Scientist: The target is ribosome maturation factor RimP from Desulfonatronum: MPVVHGLGLDLWGLEYLPLGRKALIRIYIDAESGATIDQCAMVSRQLGPALEIDERLPGAFNLEVSSPGLERRFFKPEQLQGYLGRTVQAQLHEPLEGCKSYRGELSAVDGSTVTLVENGASVALDWDQIKKIHLVHAF

The starting minibinder is: MKKRDYDVMLKINIEKKFGGINADLEVYENGKLIYEFKDKDPFYSSSRKKALKKVFKKIEKQVDYVKKIINQ

Structure prediction before any mutation:
Amino acid sequence: MPVVHGLGLDLWGLEYLPLGRKALIRIYIDAESGATIDQCAMVSRQLGPALEIDERLPGAFNLEVSSPGLERRFFKPEQLQGYLGRTVQAQLHEPLEGCKSYRGELSAVDGSTVTLVENGASVALDWDQIKKIHLVHAF
Amino acid sequence: MKKRDYDVMLKINIEKKFGGINADLEVYENGKLIYEFKDKDPFYSSSRKKALKKVFKKIEKQVDYVKKIINQ
């Protein structure tokens, strides 16, 4: 997101969620102690005009700007480097060995290859196979 | 279970009705709603881009107000 970088902010990720007649757009800002109101406002102001050219937006939408939260979603493989040893869940675009979802300990990230350990077995996933991957929060 | 102590979320609801655009703002701090603004004055324009710019500028003014409240 060039807009966020142009403001000196560290963009973590973006989600677009169609919710029937409305869309939800979530912007995640990477901040060690959480997102500040100034950071959220700056991102919101820059995104308004940019969202106008996205013809998929309906006549009503919600824009949320915040930090990622407990079940942090990862948007590029480099982001996973700091979370080795943590439990993650990966959802795939297409099934791999009959499964569309893998949950396990993140054991390695090498370029675009993400390795999980599930029940003692390693599964190597290419980033392009992954639709969504996030931390699993244990209670 | 530990939660972060400093986290703000802006929730901006944009709605187009009968040629006008208006926005609502909610500000959350550490998951708690601390400020709400409901704009009762829709902005009417033939340019959707111009209307959105004006609406977000109004939201920015509300955020500036919230910042003053928090700092008091």
């Amino acid at each position: 997101m060039p807009v966020v970088h142009g403001l000196g902010l560290d963009l973590w990720g973006l989600e677009y969620l169609p919710l029937g007649r409305k869309a939800l757009i979530r912007i995640y800002i990477d901040a060690e102690s959480g997102a500040t109101i100034d950071q959220c406002a700056m991102v919101s102001r820059q995104l308004g005009p940019a969202l106008e050219i996205d013809e998929r937006l309906p006549g009503a939408f919600n824009l949320e700007v915040s930090s990622p939260g407990l079940e942090r979603r990862f948007f590029k493989p480099e982001q996973l480097q700091g979370y080795l040893g943590r439990t993650v869940q990966a959802q795939l675009h297409e099934p791999l060995e009959g499964c569309k979802s893998y949950r396990g300990e993140l054991s390695a990230v090498d370029g675009s290859t993400v390795t999980l350990v599930e029940n003692g077995a390693s599964v190597a996933l290419d980033w392009d196979q992954i639709k969504k991957i996030h931390l699993v929060h244990a209670f | 279970m530990k939660k972060r102590d400093y986290d703000v979320m802006l929730k901006i609801n944009i709605e187009k009705k009968f040629g006008g655009i208006n926005a609502d703002l909610e500000v959350y701090e550490n998951g708690k709603l601390i400020y709400e603004f409901k704009d009762k004055d829709p902005f009417y324009s033939s340019s959707r881009k111009k209307a959105l710019k004006k609406v977000f500028k109004k939201i920015e003014k509300q955020v500036d107000y919230v910042k003053k409240i928090i700092n008091q």

All structures and binding outcomes here are computed, not measured.

The first mutant is V8I. Binder Val8, in the first strand, touches target Thr36 and Ile37 and makes a backbone hydrogen bond with Ala35. What is the expected outcome?

Colleague: Binding is likely comparable, so the start remains our working design. Ile8 still touches target Ile37, and its backbone pairs with Ser67. Both branched, nonpolar side chains seem to fit.

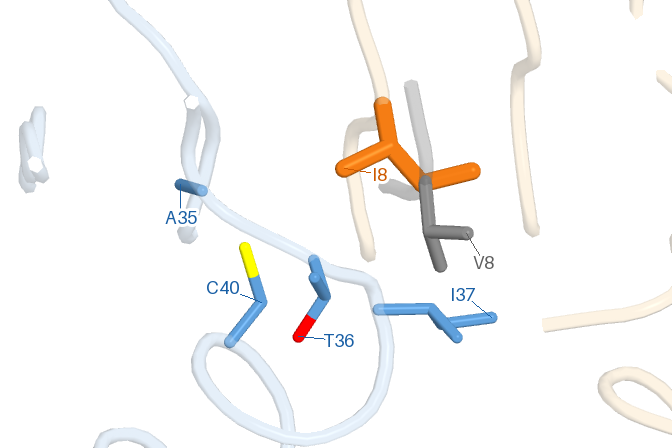
V8I near target Ala35, Thr36 and Ile37, with the old side chain gray, the new one orange and target residues blue. Dashes in these pictures mark polar contacts in a single prediction; the text follows the consensus of the predictions, so the two can differ.

Scientist: Arg48, in the binder's helix, rests against target Glu52. Should we expect R48H to help?

Colleague: No, expect a decline. No reliable bound arrangement emerges. Histidine is shorter and mostly neutral, so it probably partners that glutamate less well.

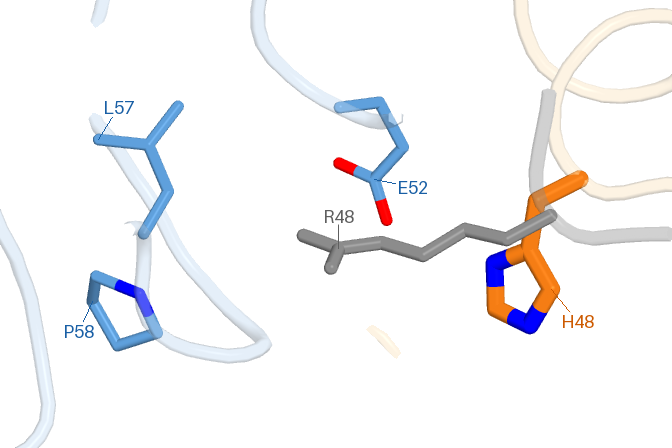
R48H near target Glu52, Leu57 and Pro58.

Scientist: Binder loop residue Asp7 hydrogen-bonds to target Ser67. Tell me if D7S compromises binding.

Colleague: Yes, predicted binding suffers badly, and the binder's placement becomes uncertain. Serine may lack the reach or charge that suits this spot.

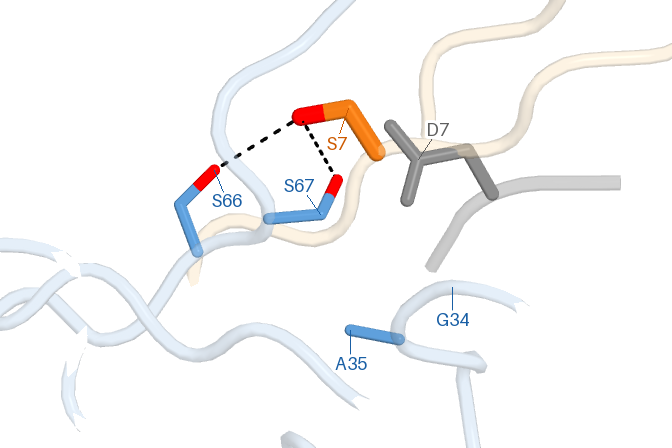
D7S near target Ser66 and Ser67.

Scientist: D7L+V27F replaces the same aspartate and binder Val27, which has no stable target contact. How does it compare?

Colleague: Binding is likely impaired, with no dependable complex to inspect. Leucine's side chain cannot hydrogen-bond, but the bulkier Phe27 could also be responsible.

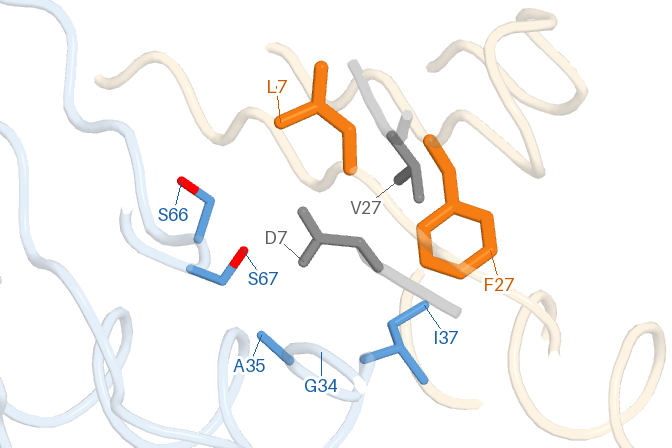
D7L+V27F overlaid on the working design's pose, near target Ile37 and Ser67.

Scientist: Binder Met9 lies against target Glu64 and Ser66, while binder Ile70 has no lasting contact. Would M9A+I70R improve things?

Colleague: Yes, improvement is expected, and both edits enter the working design. Ala9 keeps only the contact with target Ser66. A long nonpolar side chain may be unnecessary on that polar patch, though neither edit can be credited alone.

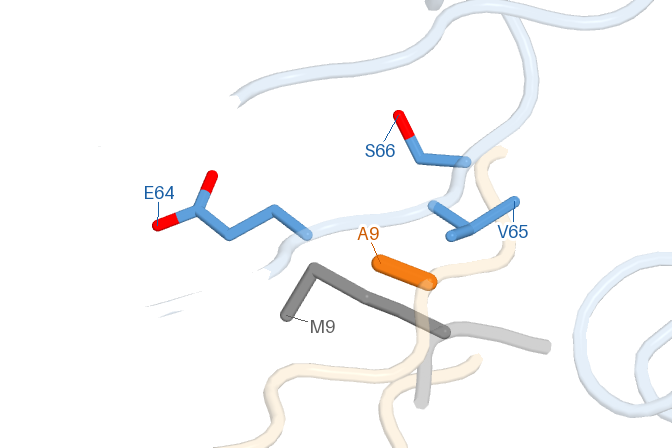
M9A near target Glu64, Val65 and Ser66.

Scientist: Binder Asn13 hydrogen-bonds to target Lys22 and touches Asn62. Does N13R compromise binding?

Colleague: Yes, severely in this prediction. Arg13 trades the hydrogen bond for a positive charge beside target Lys22, which may be costly in this version of the binder.

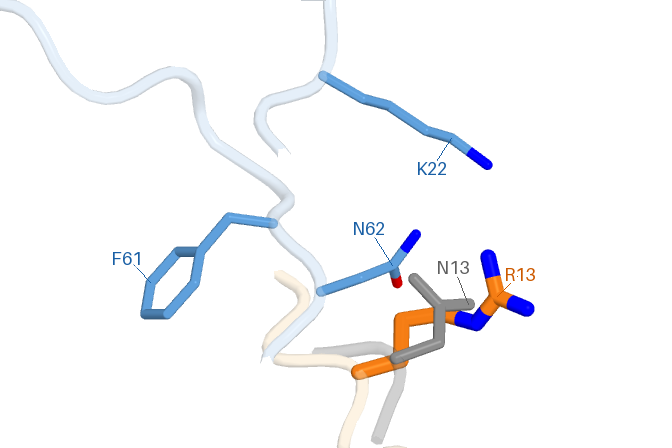
N13R near target Lys22, Phe61 and Asn62.

Scientist: Binder Ala9 touches target Ser66, and binder Glu60 forms a salt bridge with target Arg45. What is the outlook for A9Y+E60P?

Colleague: Binding is likely much weaker, and no clear docking emerges. Proline removes the bridging charge and may disrupt the helix, while tyrosine may crowd the strand.

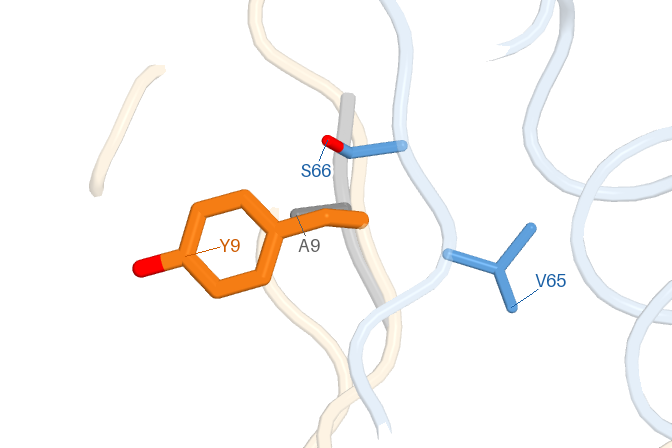
A9Y near target Val65 and Ser66.

Scientist: Asp64, on the binder's helix, sits near target Asp38, which is also negative. Should we expect a gain from D64K?

Colleague: Yes, predicted binding improves, and the working design takes it. Lys64 makes no persistent contact, though binder Lys57 now touches target Arg45. The benefit probably comes from relieving repulsion.

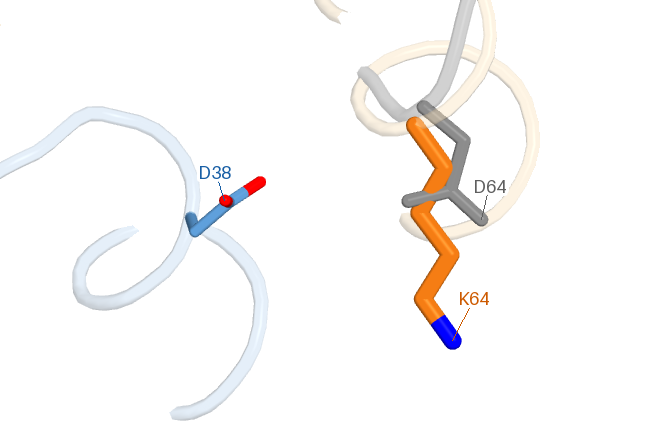
D64K near target Asp38.

Scientist: Binder Asn13 still bonds to target Lys22, and binder Asn22 has no regular partner on the target. Does N13R+N22H hurt?

Colleague: No, modelled binding is about unchanged, and neither edit is kept. Arg13 again sits near target Lys22, and binder His22 doesn't engage. These contacts don't explain why arginine is tolerated now.

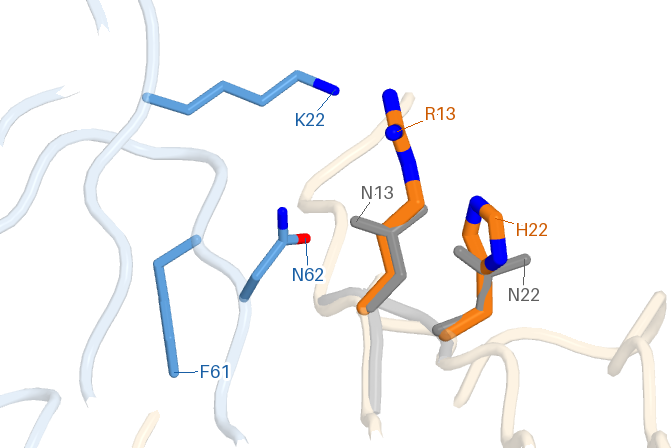
N13R+N22H, with target Lys22, Phe61 and Asn62.

Scientist: Binder Tyr6 grazes target Ser67. Binder Leu10 touches target Cys40 and Ala41, binder Ile14 touches target Phe61, and both pair backbones with the target's strand. What do you expect from Y6W+L10D+I14E?

Colleague: A large predicted loss, with no trustworthy placement. Putting acids into two nonpolar contacts is a plausible cause, since burying charge is costly, but the three edits aren't separated.

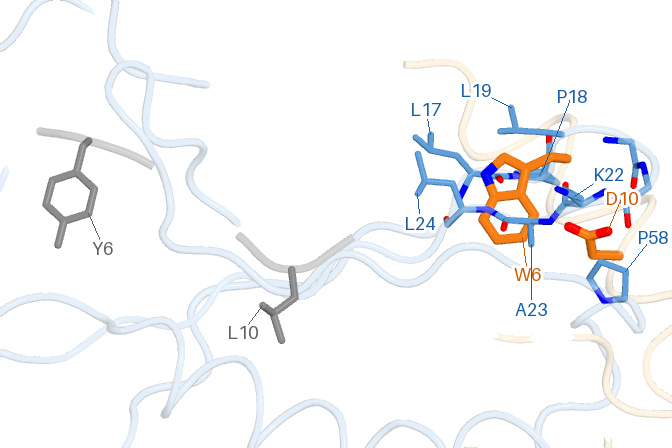
Y6W+L10D overlaid on the working design's pose, with target Leu17 through Leu24 and Pro58.

Scientist: Binder Asp7 now only brushes target Ser67. Binder Val8 bonds to that serine and touches target Ala35, Thr36 and Ile37, while binder Lys11 meets target Glu64. Would D7E+V8S+K11W help?

Colleague: No, expect weaker binding. Glu7, Ser8 and Trp11 form hydrogen bonds with target Ser67, Ile37 and Glu64, respectively, but the binder's helix loses contacts at target Gly48 and Pro49. The added bonds apparently don't repay the lost nonpolar packing.

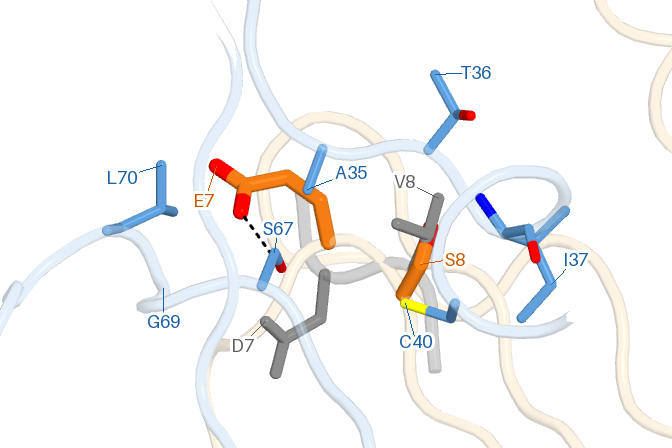
D7E+V8S near target Thr36, Ile37 and Ser67.

Scientist: Binder Leu10 sits on target Cys40 and Ala41. Binder Leu52 rests on target Pro49 and Glu52, which binder Lys49 only skims. Tell me if L10F+K49Y+L52A compromises binding.

Colleague: Yes, a steep drop is predicted. Yet Phe10 adds target Ile37, Tyr49 touches target Pro49 and Ile53, and Ala52 keeps its neighbors. The contacts don't explain it, though the ring at position 10 may fit poorly, or alanine may leave a gap.

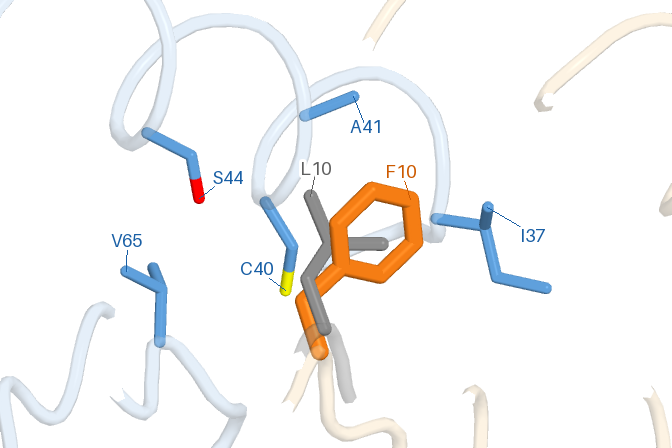
L10F near target Ile37, Cys40 and Ala41.

Scientist: Binder Ile14 lies against target Phe61, binder Glu29 grazes target Ile37, and binder Lys3 has no firm contact. How does K3Y+I14Q+E29W fare?

Colleague: Binding is likely far worse, and the binder shifts. Gln14 keeps target Phe61 and hydrogen-bonds to Gly48 and Glu52. Binder Tyr3 reaches target Leu70, while Trp29 finds no partner. A polar residue at position 14 may pull the strand out of place, though the other edits could contribute.

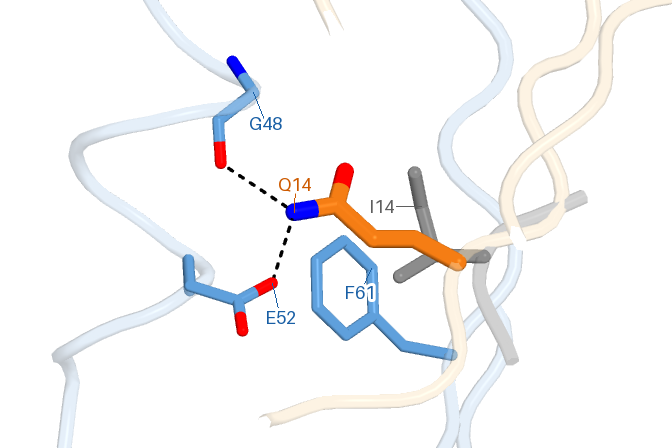
I14Q near target Gly48, Glu52 and Phe61.

Scientist: N13R+A23F+D39S changes binder Asn13, the partner of target Lys22, plus binder Ala23 and Asp39, which lack stable target contacts. Should the binder improve?

Colleague: Yes, improvement is expected, and all three join the working design. Arg13 still faces the like charge of target Lys22, and neither Phe23 nor Ser39 holds the target. The contacts offer no explanation; an effect on the binder's own fold is possible.

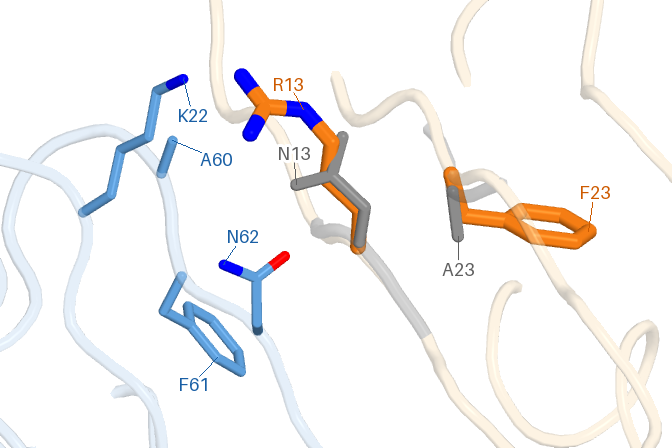
N13R+A23F, with target Lys22, Ala60, Phe61 and Asn62.

Scientist: Binder Phe56 covers target Ser44, Arg45, Gly48, Pro49 and Leu63, and binder Glu15 brushes target Gly59 and Ala60. Does E15P+F56V weaken binding?

Colleague: Yes, the computed loss is large. The binder moves, Val56 reaches only target Ser44 and Arg45, and Pro15 stays peripheral. Losing the ring probably leaves a hollow, and proline may also distort the strand.

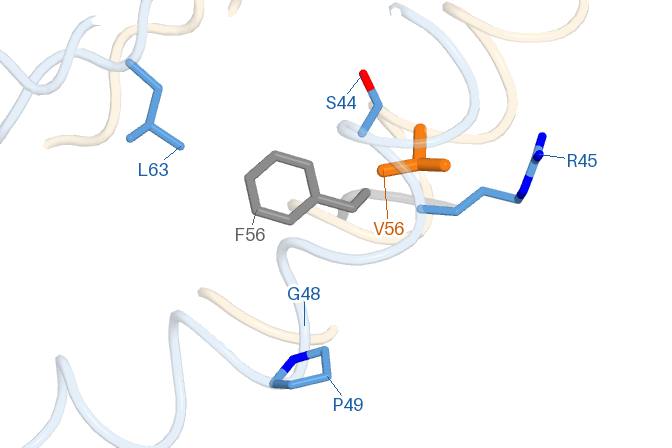
F56V near target Ser44, Arg45, Gly48, Pro49 and Leu63.

Scientist: Binder Lys3 skims target Glu71 and Phe139, binder Arg13 neighbors target Lys22, and binder Lys67 makes a salt bridge with target Asp38. What is expected of K3I+R13Y+K67I?

Colleague: Likely comparable binding, so the working design stands. Tyr13 lies on target Lys22 and Ala60, Ile67 touches target Ile37 and Asp38, and Ile3 is unengaged. Relieving a repulsion may offset losing the salt bridge.

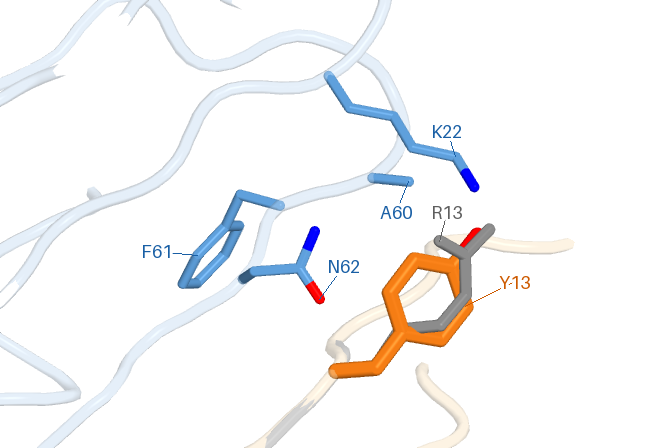
R13Y near target Lys22 and Ala60.

Scientist: Binder Asp5 makes backbone bonds with target Gly69 and Leu70. Binder Leu10 still touches target Cys40 and Ala41, and binder Lys49 grazes target Pro49 and Glu52. Would D5N+L10Y+K49Q be an improvement?

Colleague: No, expect a sharp decline, with no convincing bound structure. Tyrosine may be too large for Leu10's site. Every mutant replacing that leucine fares much worse, although each carries other edits too.

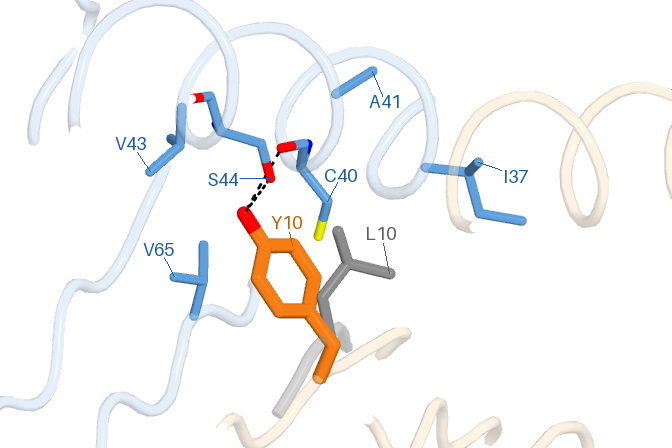
L10Y near target Ile37, Cys40, Ala41 and Val65.

Scientist: Which design comes out best overall?

Colleague: The one carrying M9A+N13R+A23F+D39S+D64K+I70R. It has a confidently modelled interface and is predicted to bind far better than the start: MKKRDYDVALKIRIEKKFGGINFDLEVYENGKLIYEFKSKDPFYSSSRKKALKKVFKKIEKQVKYVKKIRNQ

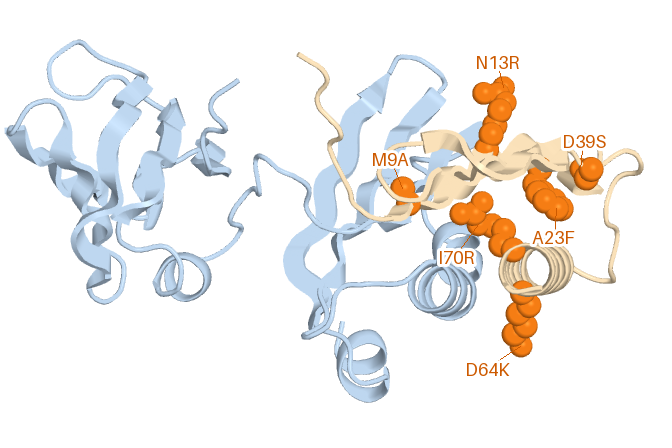
The final complex, with the target pale blue, the binder pale orange and side chains that differ from the start as orange spheres.

Scientist: What does this target want from a binder?

Colleague: The predictions favor a strand that extends the target's sheet, with binder Val8, Leu10, Ile12 and Ile14 pairing backbones with target Ser67, Val65, Leu63 and Phe61. Branched nonpolar side chains suit those positions, and alanine suffices at position 9.

On the binder's helix, they favor a broad aromatic at Phe56 and complementary charges: Arg48, Glu60 and Lys67 opposite target Glu52, Arg45 and Asp38. The last of these bridges appears replaceable. Lysine is preferred to aspartate at binder position 64, also near target Asp38.

They argue for keeping binder Asp7 and Arg48. Mutants with several edits also suggest avoiding charge or rings at position 10, polar residues at 8 and 14, a small side chain at 56, and proline in the strand or helix. Arginine at position 13 depends on the surrounding sequence, and extra hydrogen bonds alone don't ensure better predicted binding.